# Tuning a minibinder against ribonuclease H

The binder covers a mixed surface on bacterial ribonuclease H: an asparagine-rich polar patch, an aromatic cluster of tyrosine and tryptophan, and a rim of positive charge. It is a helical minibinder of 93 residues.

Target sequence: MGDQRVVEIYTDGACSGNPGPGGWGALLRYGRHERELYGGESSPTTNNRMELMAPIKALETLSRPSVVQLYTDSSYVRNGITQWLPRWKANGWQTSAKQPVKNADLWQRLEAAATPHEVEWHWVKGHAGHPDNERADQLAVRGCQEAKG

Starting binder: SREERIRRVEREIRRELVALEREVRDEILKEEIREIIRAIDAEDPDPKRIQMKLADLIDMLENSDDLPPEEVRRVVRPLKRLDRALRRLIREQ

Binder helix 3 lies across this surface. Its Q51, M52, A55 and D56 meet the polar patch around target N18, N47 and N48. Its M60 and N63 meet the aromatic cluster of target Y76, W84 and W88, while its D59 and E62 pair with target K102. From helix 2, binder I28 rests against target S75, R78 and N79.

All structures are predicted, and every effect comes from comparing computed interfaces, with nothing measured. Each round mutates the parent sequence, meaning the best design so far.

## Round 1: I28→S + A55→Q

The predicted outcome of I28→S + A55→Q is a loss of binding. Serine trades the isoleucine's packing against target S75, R78 and N79 for a hydrogen bond to N79. Binder Q55 adds hydrogen bonding to target N18, but binder D26, M52 and D56 each give up some contact. The new polar bonds may not repay the lost packing. The parent sequence stays.

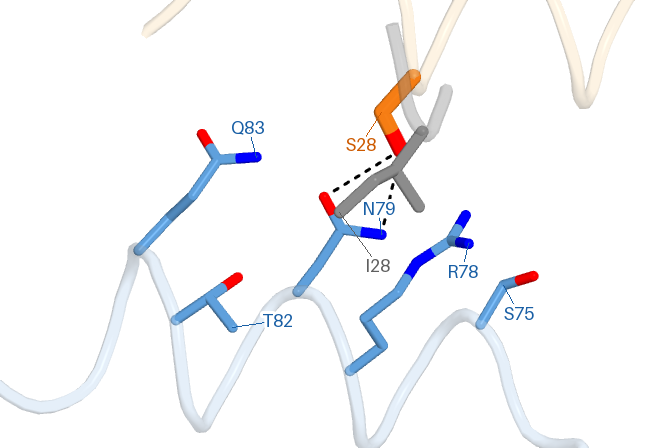
Binder I28→S near target S75, R78 and N79, with the old side chain gray, the new one orange and target residues blue. Here and below, any dashes link polar atoms that lie close in one sampled model; only those that persist from model to model count as bonds in the text.

## Round 2: I28→V + E31→L + Q51→N + E62→D

With these mutations, the binder likely ranks below the parent sequence. Binder V28 and D62 preserve their predecessors' contacts, and L31 finds no lasting partner. The shorter N51 loses the hydrogen bond to the backbone of target N18, so reduced reach is a possible cause. Nothing is kept.

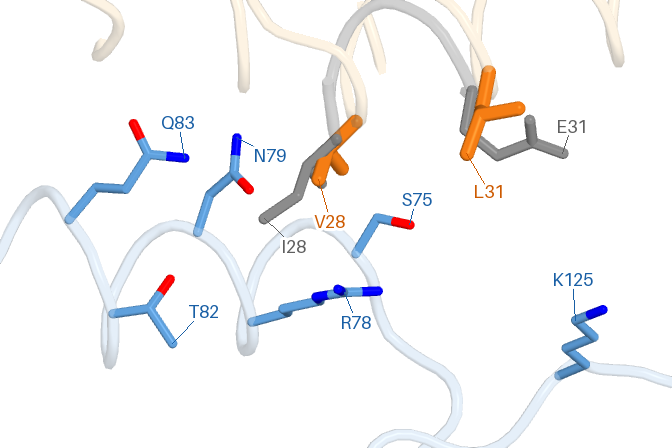
Binder I28→V + E31→L with target S75, R78, N79 and K125.

## Round 3: E31→N + E32→D + Q51→R + D59→E

As a result of this set, much predicted affinity is lost. In the parent sequence, binder E32 bonds to target S75, binder Q51 to target N18, and binder D59 to target K102. Both acids keep their charge but change length, which could misalign them. The variant cannot be placed reliably, so the cause stays open and the set is dropped.

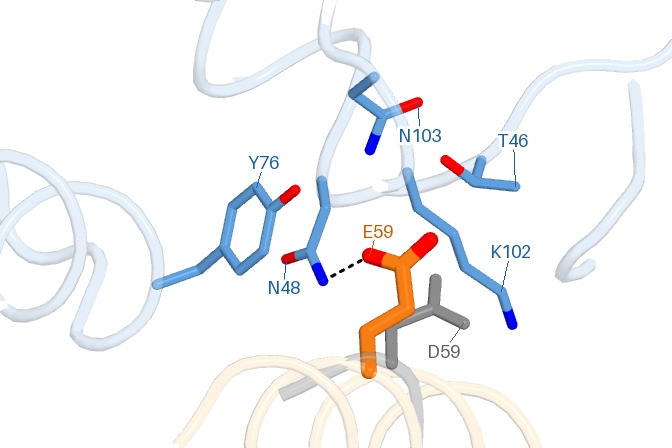
Binder D59→E with target N48, Y76 and K102.

## Round 4: E32→G + Q51→D + E62→K

By the model's reckoning, this variant is a far weaker binder than the parent sequence, which stays. No dependable binding geometry emerges. Plausibly, binder K62 repels target K102 where glutamate attracted it, while glycine removes the side chain that bonded to target S75 and may loosen helix 2.

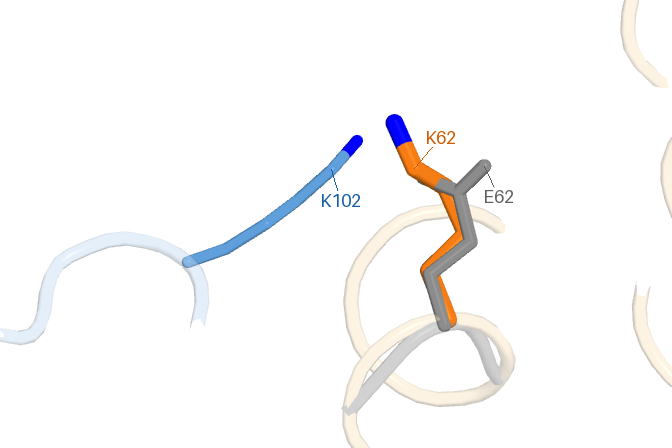
Binder E62→K beside target K102, with the variant laid onto the parent sequence's pose.

## Round 5: I28→K + N63→D + R87→I

I28→K + N63→D + R87→I on the binder: computed binding sharply down versus the parent sequence. The new contacts are too uncertain to read. Binder N63 sits against target W84 and W88, where burying an aspartate's charge is probably costly. The other mutations replace side chains that lie on the target's S75 helix and P19. All are discarded.

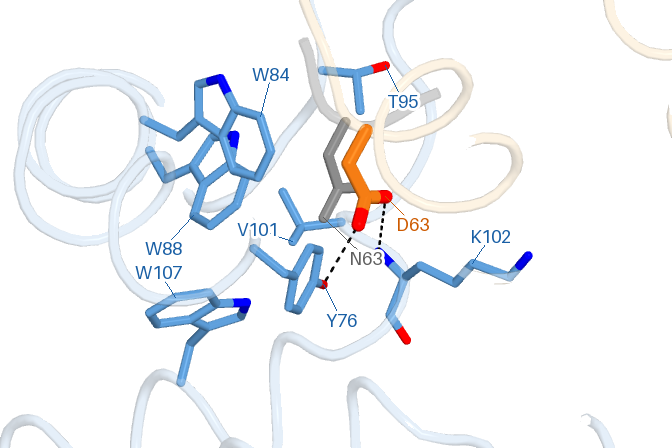
Binder N63→D among target Y76, W84, W88 and K102.

## Round 6: E31→M + N63→I

E31→M + N63→I is expected to weaken binding greatly. Binder M31 only grazes target S75. Binder I63 contacts the aromatic cluster, without asparagine's hydrogen bonds to target Y76 and the K102 backbone, and the backbone of binder D56 loses its bond to target N48. A branched side chain may fit poorly here and nudge helix 3. The parent sequence stays.

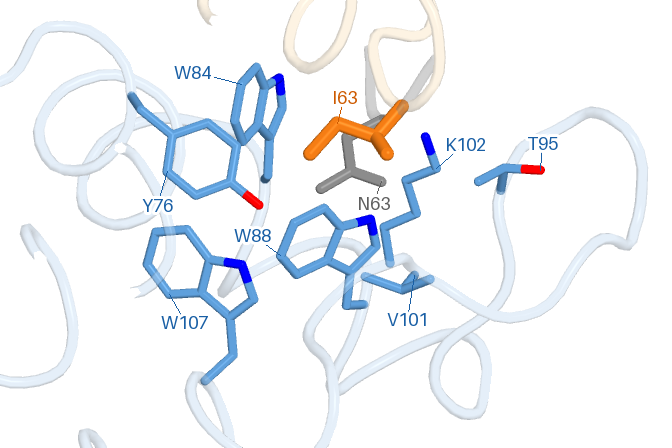
Binder N63→I among target Y76, W84, W88 and K102.

## Round 7: M52→I + E62→L

The modelled outcome of M52→I + E62→L is a gain in binding. Binder I52 holds on to target N18 and N47 but leaves C15. Binder L62 still lies against target K102, although the salt bridges from positions 59 and 62 disappear. Binder D56 gains a hydrogen bond to the backbone of target N48. These mixed changes do not clearly explain the gain. Both mutations enter the parent sequence.

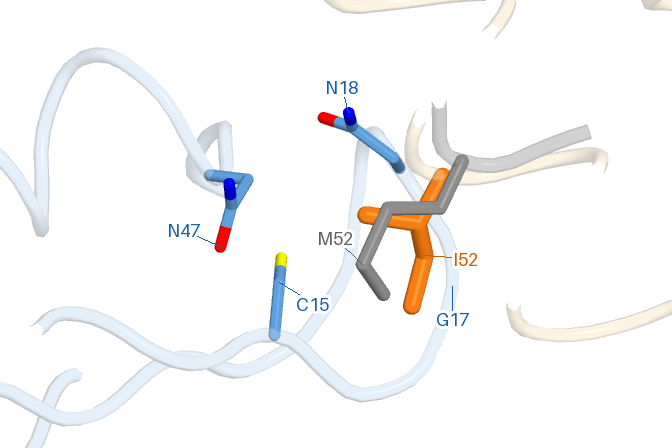
Binder M52→I with target C15, G17, N18 and N47.

## Round 8: D26→T + I28→H + Q51→K + D65→Y

With this set, the binder likely ranks below the parent sequence. Binder Y65 spreads across target W84, R87 and W88 and makes new hydrogen bonds, but gives up aspartate's salt bridge to target R87. Binder T26 loses the bonds to target N79 and Q83, and binder H28 leaves target S75. Binder K51 still bonds to target N18. The losses apparently outweigh the tyrosine's broader contact, and the set is dropped.

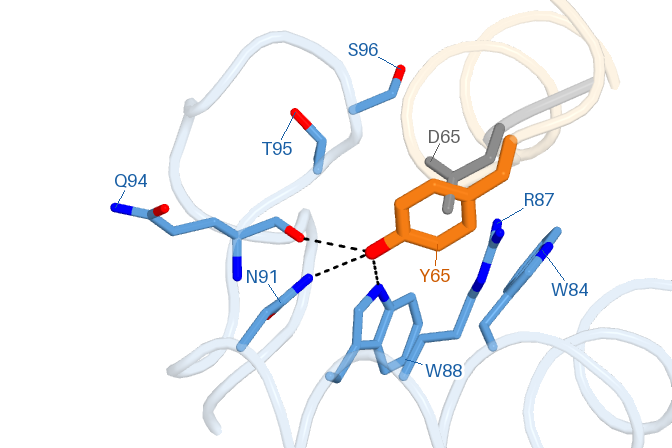
Binder D65→Y with target W84, R87, W88, N91 and S96.

## Round 9: A39→I + D56→N + N63→A

As a result of these mutations, predicted affinity is gained. Binder A63 sheds asparagine's hydrogen bonds yet stays against target W84 and W88, and its backbone bonds to target R87. Binder N56 keeps the bonds to target N18 and N47, while binder I39 makes no stable contact.

Nearby, binder D59 bonds to target N48 and regains target K102 as binder L62 moves off it. A small residue at 63 may let helix 3 settle better, though no mutation is isolated. All three are carried forward.

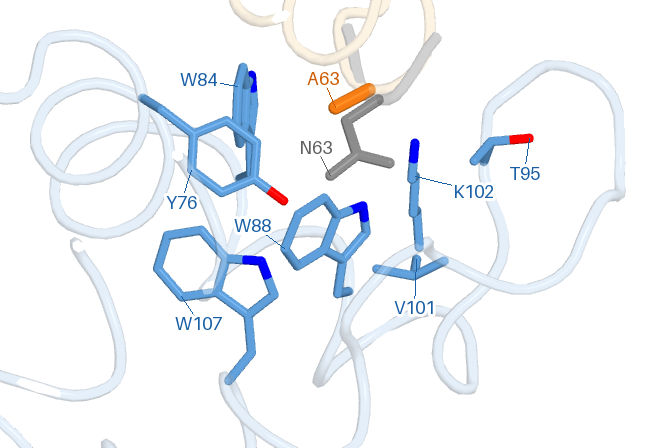
Binder N63→A among target Y76, W84, W88 and K102.

## Round 10: D26→Q + Q51→Y + I52→H + M60→S

The model rates this variant a far weaker binder than the parent sequence. The binder shifts: its Q26 and Y51 have no lasting partners, and its H52 meets target E51 instead of N18 and N47. Binder S60 reaches target N79 and W84 but lacks methionine's contact with S75 and Y76. Shrinking this central hydrophobic side chain may help unseat the helix. Nothing is kept.

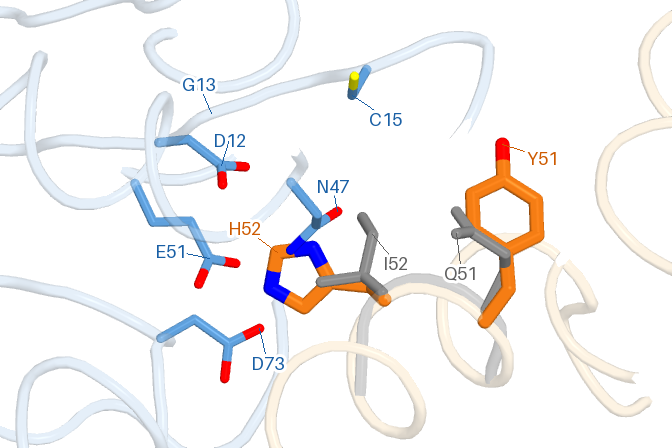
Binder I52→H + Q51→Y near target C15, N47, E51 and D73, with the old binder laid onto the new pose.

## Round 11: I52→L + A63→W

I52→L + A63→W on the binder: predicted binding far down versus the parent sequence. The complex is not resolved with confidence. Alanine already touches target W84 and W88, so tryptophan probably overfills the space, although leucine could also disturb the fit at target N18 and N47. The pair is dropped.

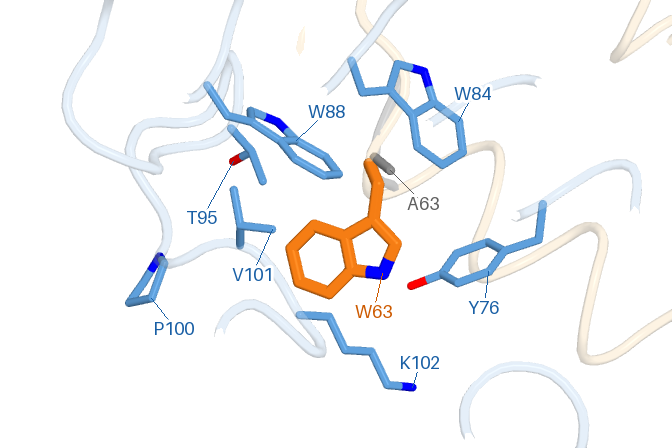
Binder A63→W among target Y76, W84 and W88, with the variant laid onto the parent sequence's pose.

## Round 12: I28→L + R49→L + D59→I + D65→S

This combination is expected to weaken binding severely, and it yields no trustworthy placement. It removes the acids that pair binder position 59 with target K102 and position 65 with target R87. Lost charge complementarity is a reasonable suspect, though the leucines may contribute. The parent sequence stays.

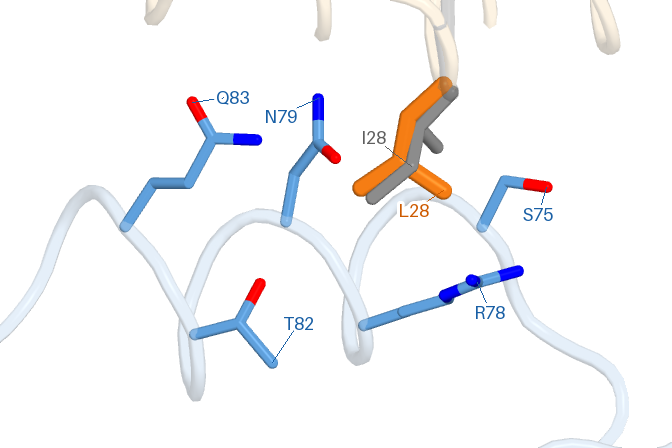
Binder I28→L near target S75, R78 and N79, with the variant laid onto the parent sequence's pose.

## Round 13: I28→V + L62→E + S64→G + R87→K

The computed outcome of this set is a gain in binding. Binder E62 restores its salt bridge to target K102, and binder K87 touches target G17 and bonds to the P19 backbone. Binder V28 and G64 keep their predecessors' partners, while binder M60 extends to target N79.

The added polar contacts may explain the gain, but Round 7 shows that the E62 bridge is dispensable in some settings. This variant becomes the parent sequence.

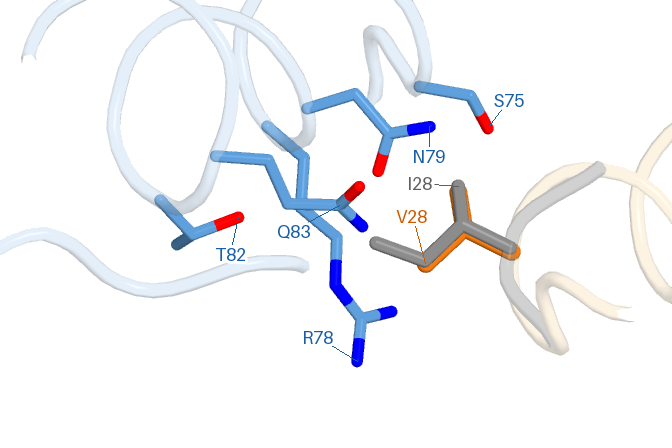
Binder I28→V with target S75, R78 and N79.

## Round 14: E32→D + Q51→Y

With E32→D + Q51→Y, the binder likely falls below the parent sequence. Binder D32 still bonds to target S75. Binder Y51 lies against target G17 and N18 but loses glutamine's hydrogen bond to the N18 backbone. A new bond from binder K48 to the backbone of target S16 seems not to compensate. Neither mutation is kept.

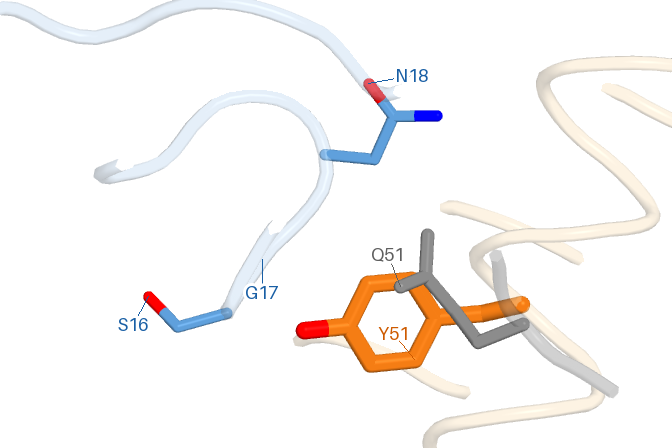
Binder Q51→Y with target S16, G17 and N18.

## Round 15: I50→V + V75→A

As a result of I50→V + V75→A, predicted affinity is neither clearly gained nor lost. Neither binder position engages the target consistently, before or after, which probably explains why trimming them matters little. The parent sequence is retained.

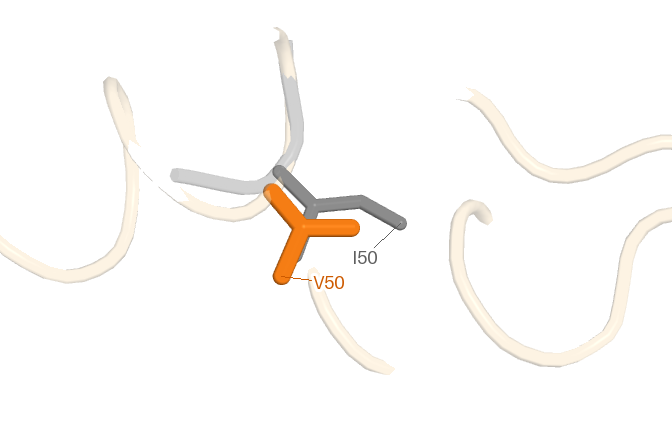
Binder I50→V, with no target residue close enough to be drawn.

## Round 16: L29→M + I52→V + E62→R + A63→V

By the model's reckoning, this variant binds far more weakly than the parent sequence. Its position on the target is uncertain, leaving only the old contacts as a guide. Binder R62 would bring positive charge toward target K102, and binder V63 would press a branched side chain against target W84 and W88, echoing Rounds 4 and 6. The set is dropped.

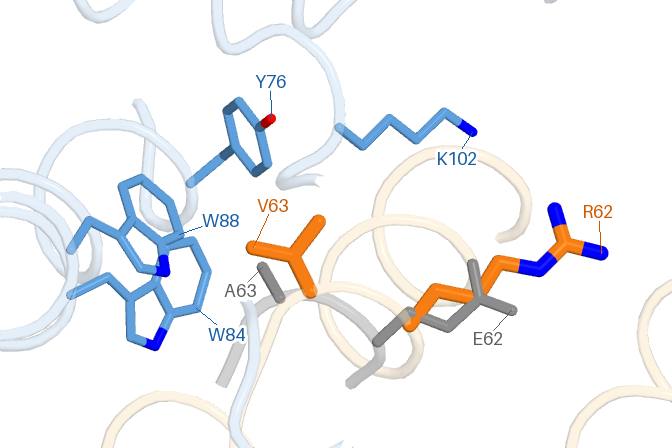
Binder A63→V + E62→R with target Y76, W84, W88 and K102.

## The final design

The best design is the Round 13 variant, predicted to bind far better than the start and modelled with a confident interface. It carries I28→V + A39→I + M52→I + D56→N + N63→A + S64→G + R87→K.

Final binder: SREERIRRVEREIRRELVALEREVRDEVLKEEIREIIRIIDAEDPDPKRIQIKLANLIDMLEAGDDLPPEEVRRVVRPLKRLDRALKRLIREQ

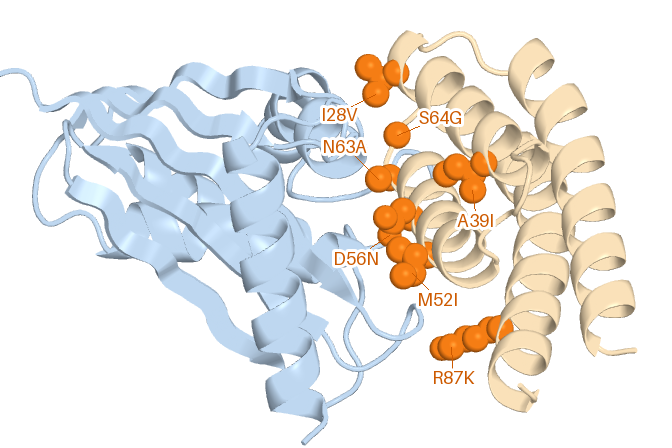
The final complex, with the target pale blue, the binder pale orange and side chains that differ from the start as orange spheres.

## What this target wants from a binder

Because mutations always come in groups, preferences at single positions are inferences. The predictions favor a closely seated helix 3, with methionine at binder position 60 against target Y76 and W84, and alanine at 63 against target W84 and W88. Asparagine is workable at 63, but every variant with aspartate, isoleucine, valine or tryptophan there fares far worse.

At the polar patch, they favor binder Q51 reaching the backbone of target N18, isoleucine at 52, and binder N56 bonding to target N18 and N47. Against target S75, R78 and N79, they favor valine or isoleucine at binder position 28, flanked by the hydrogen-bonding acids D26 and E32.

Along the positive rim, they favor binder D59 and E62 facing target K102, and binder D65 facing target R87. Position 62 also accepts leucine. The changes to avoid are positive charge at 62, removing the acids at 59 and 65, shrinking M60, and crowding position 63.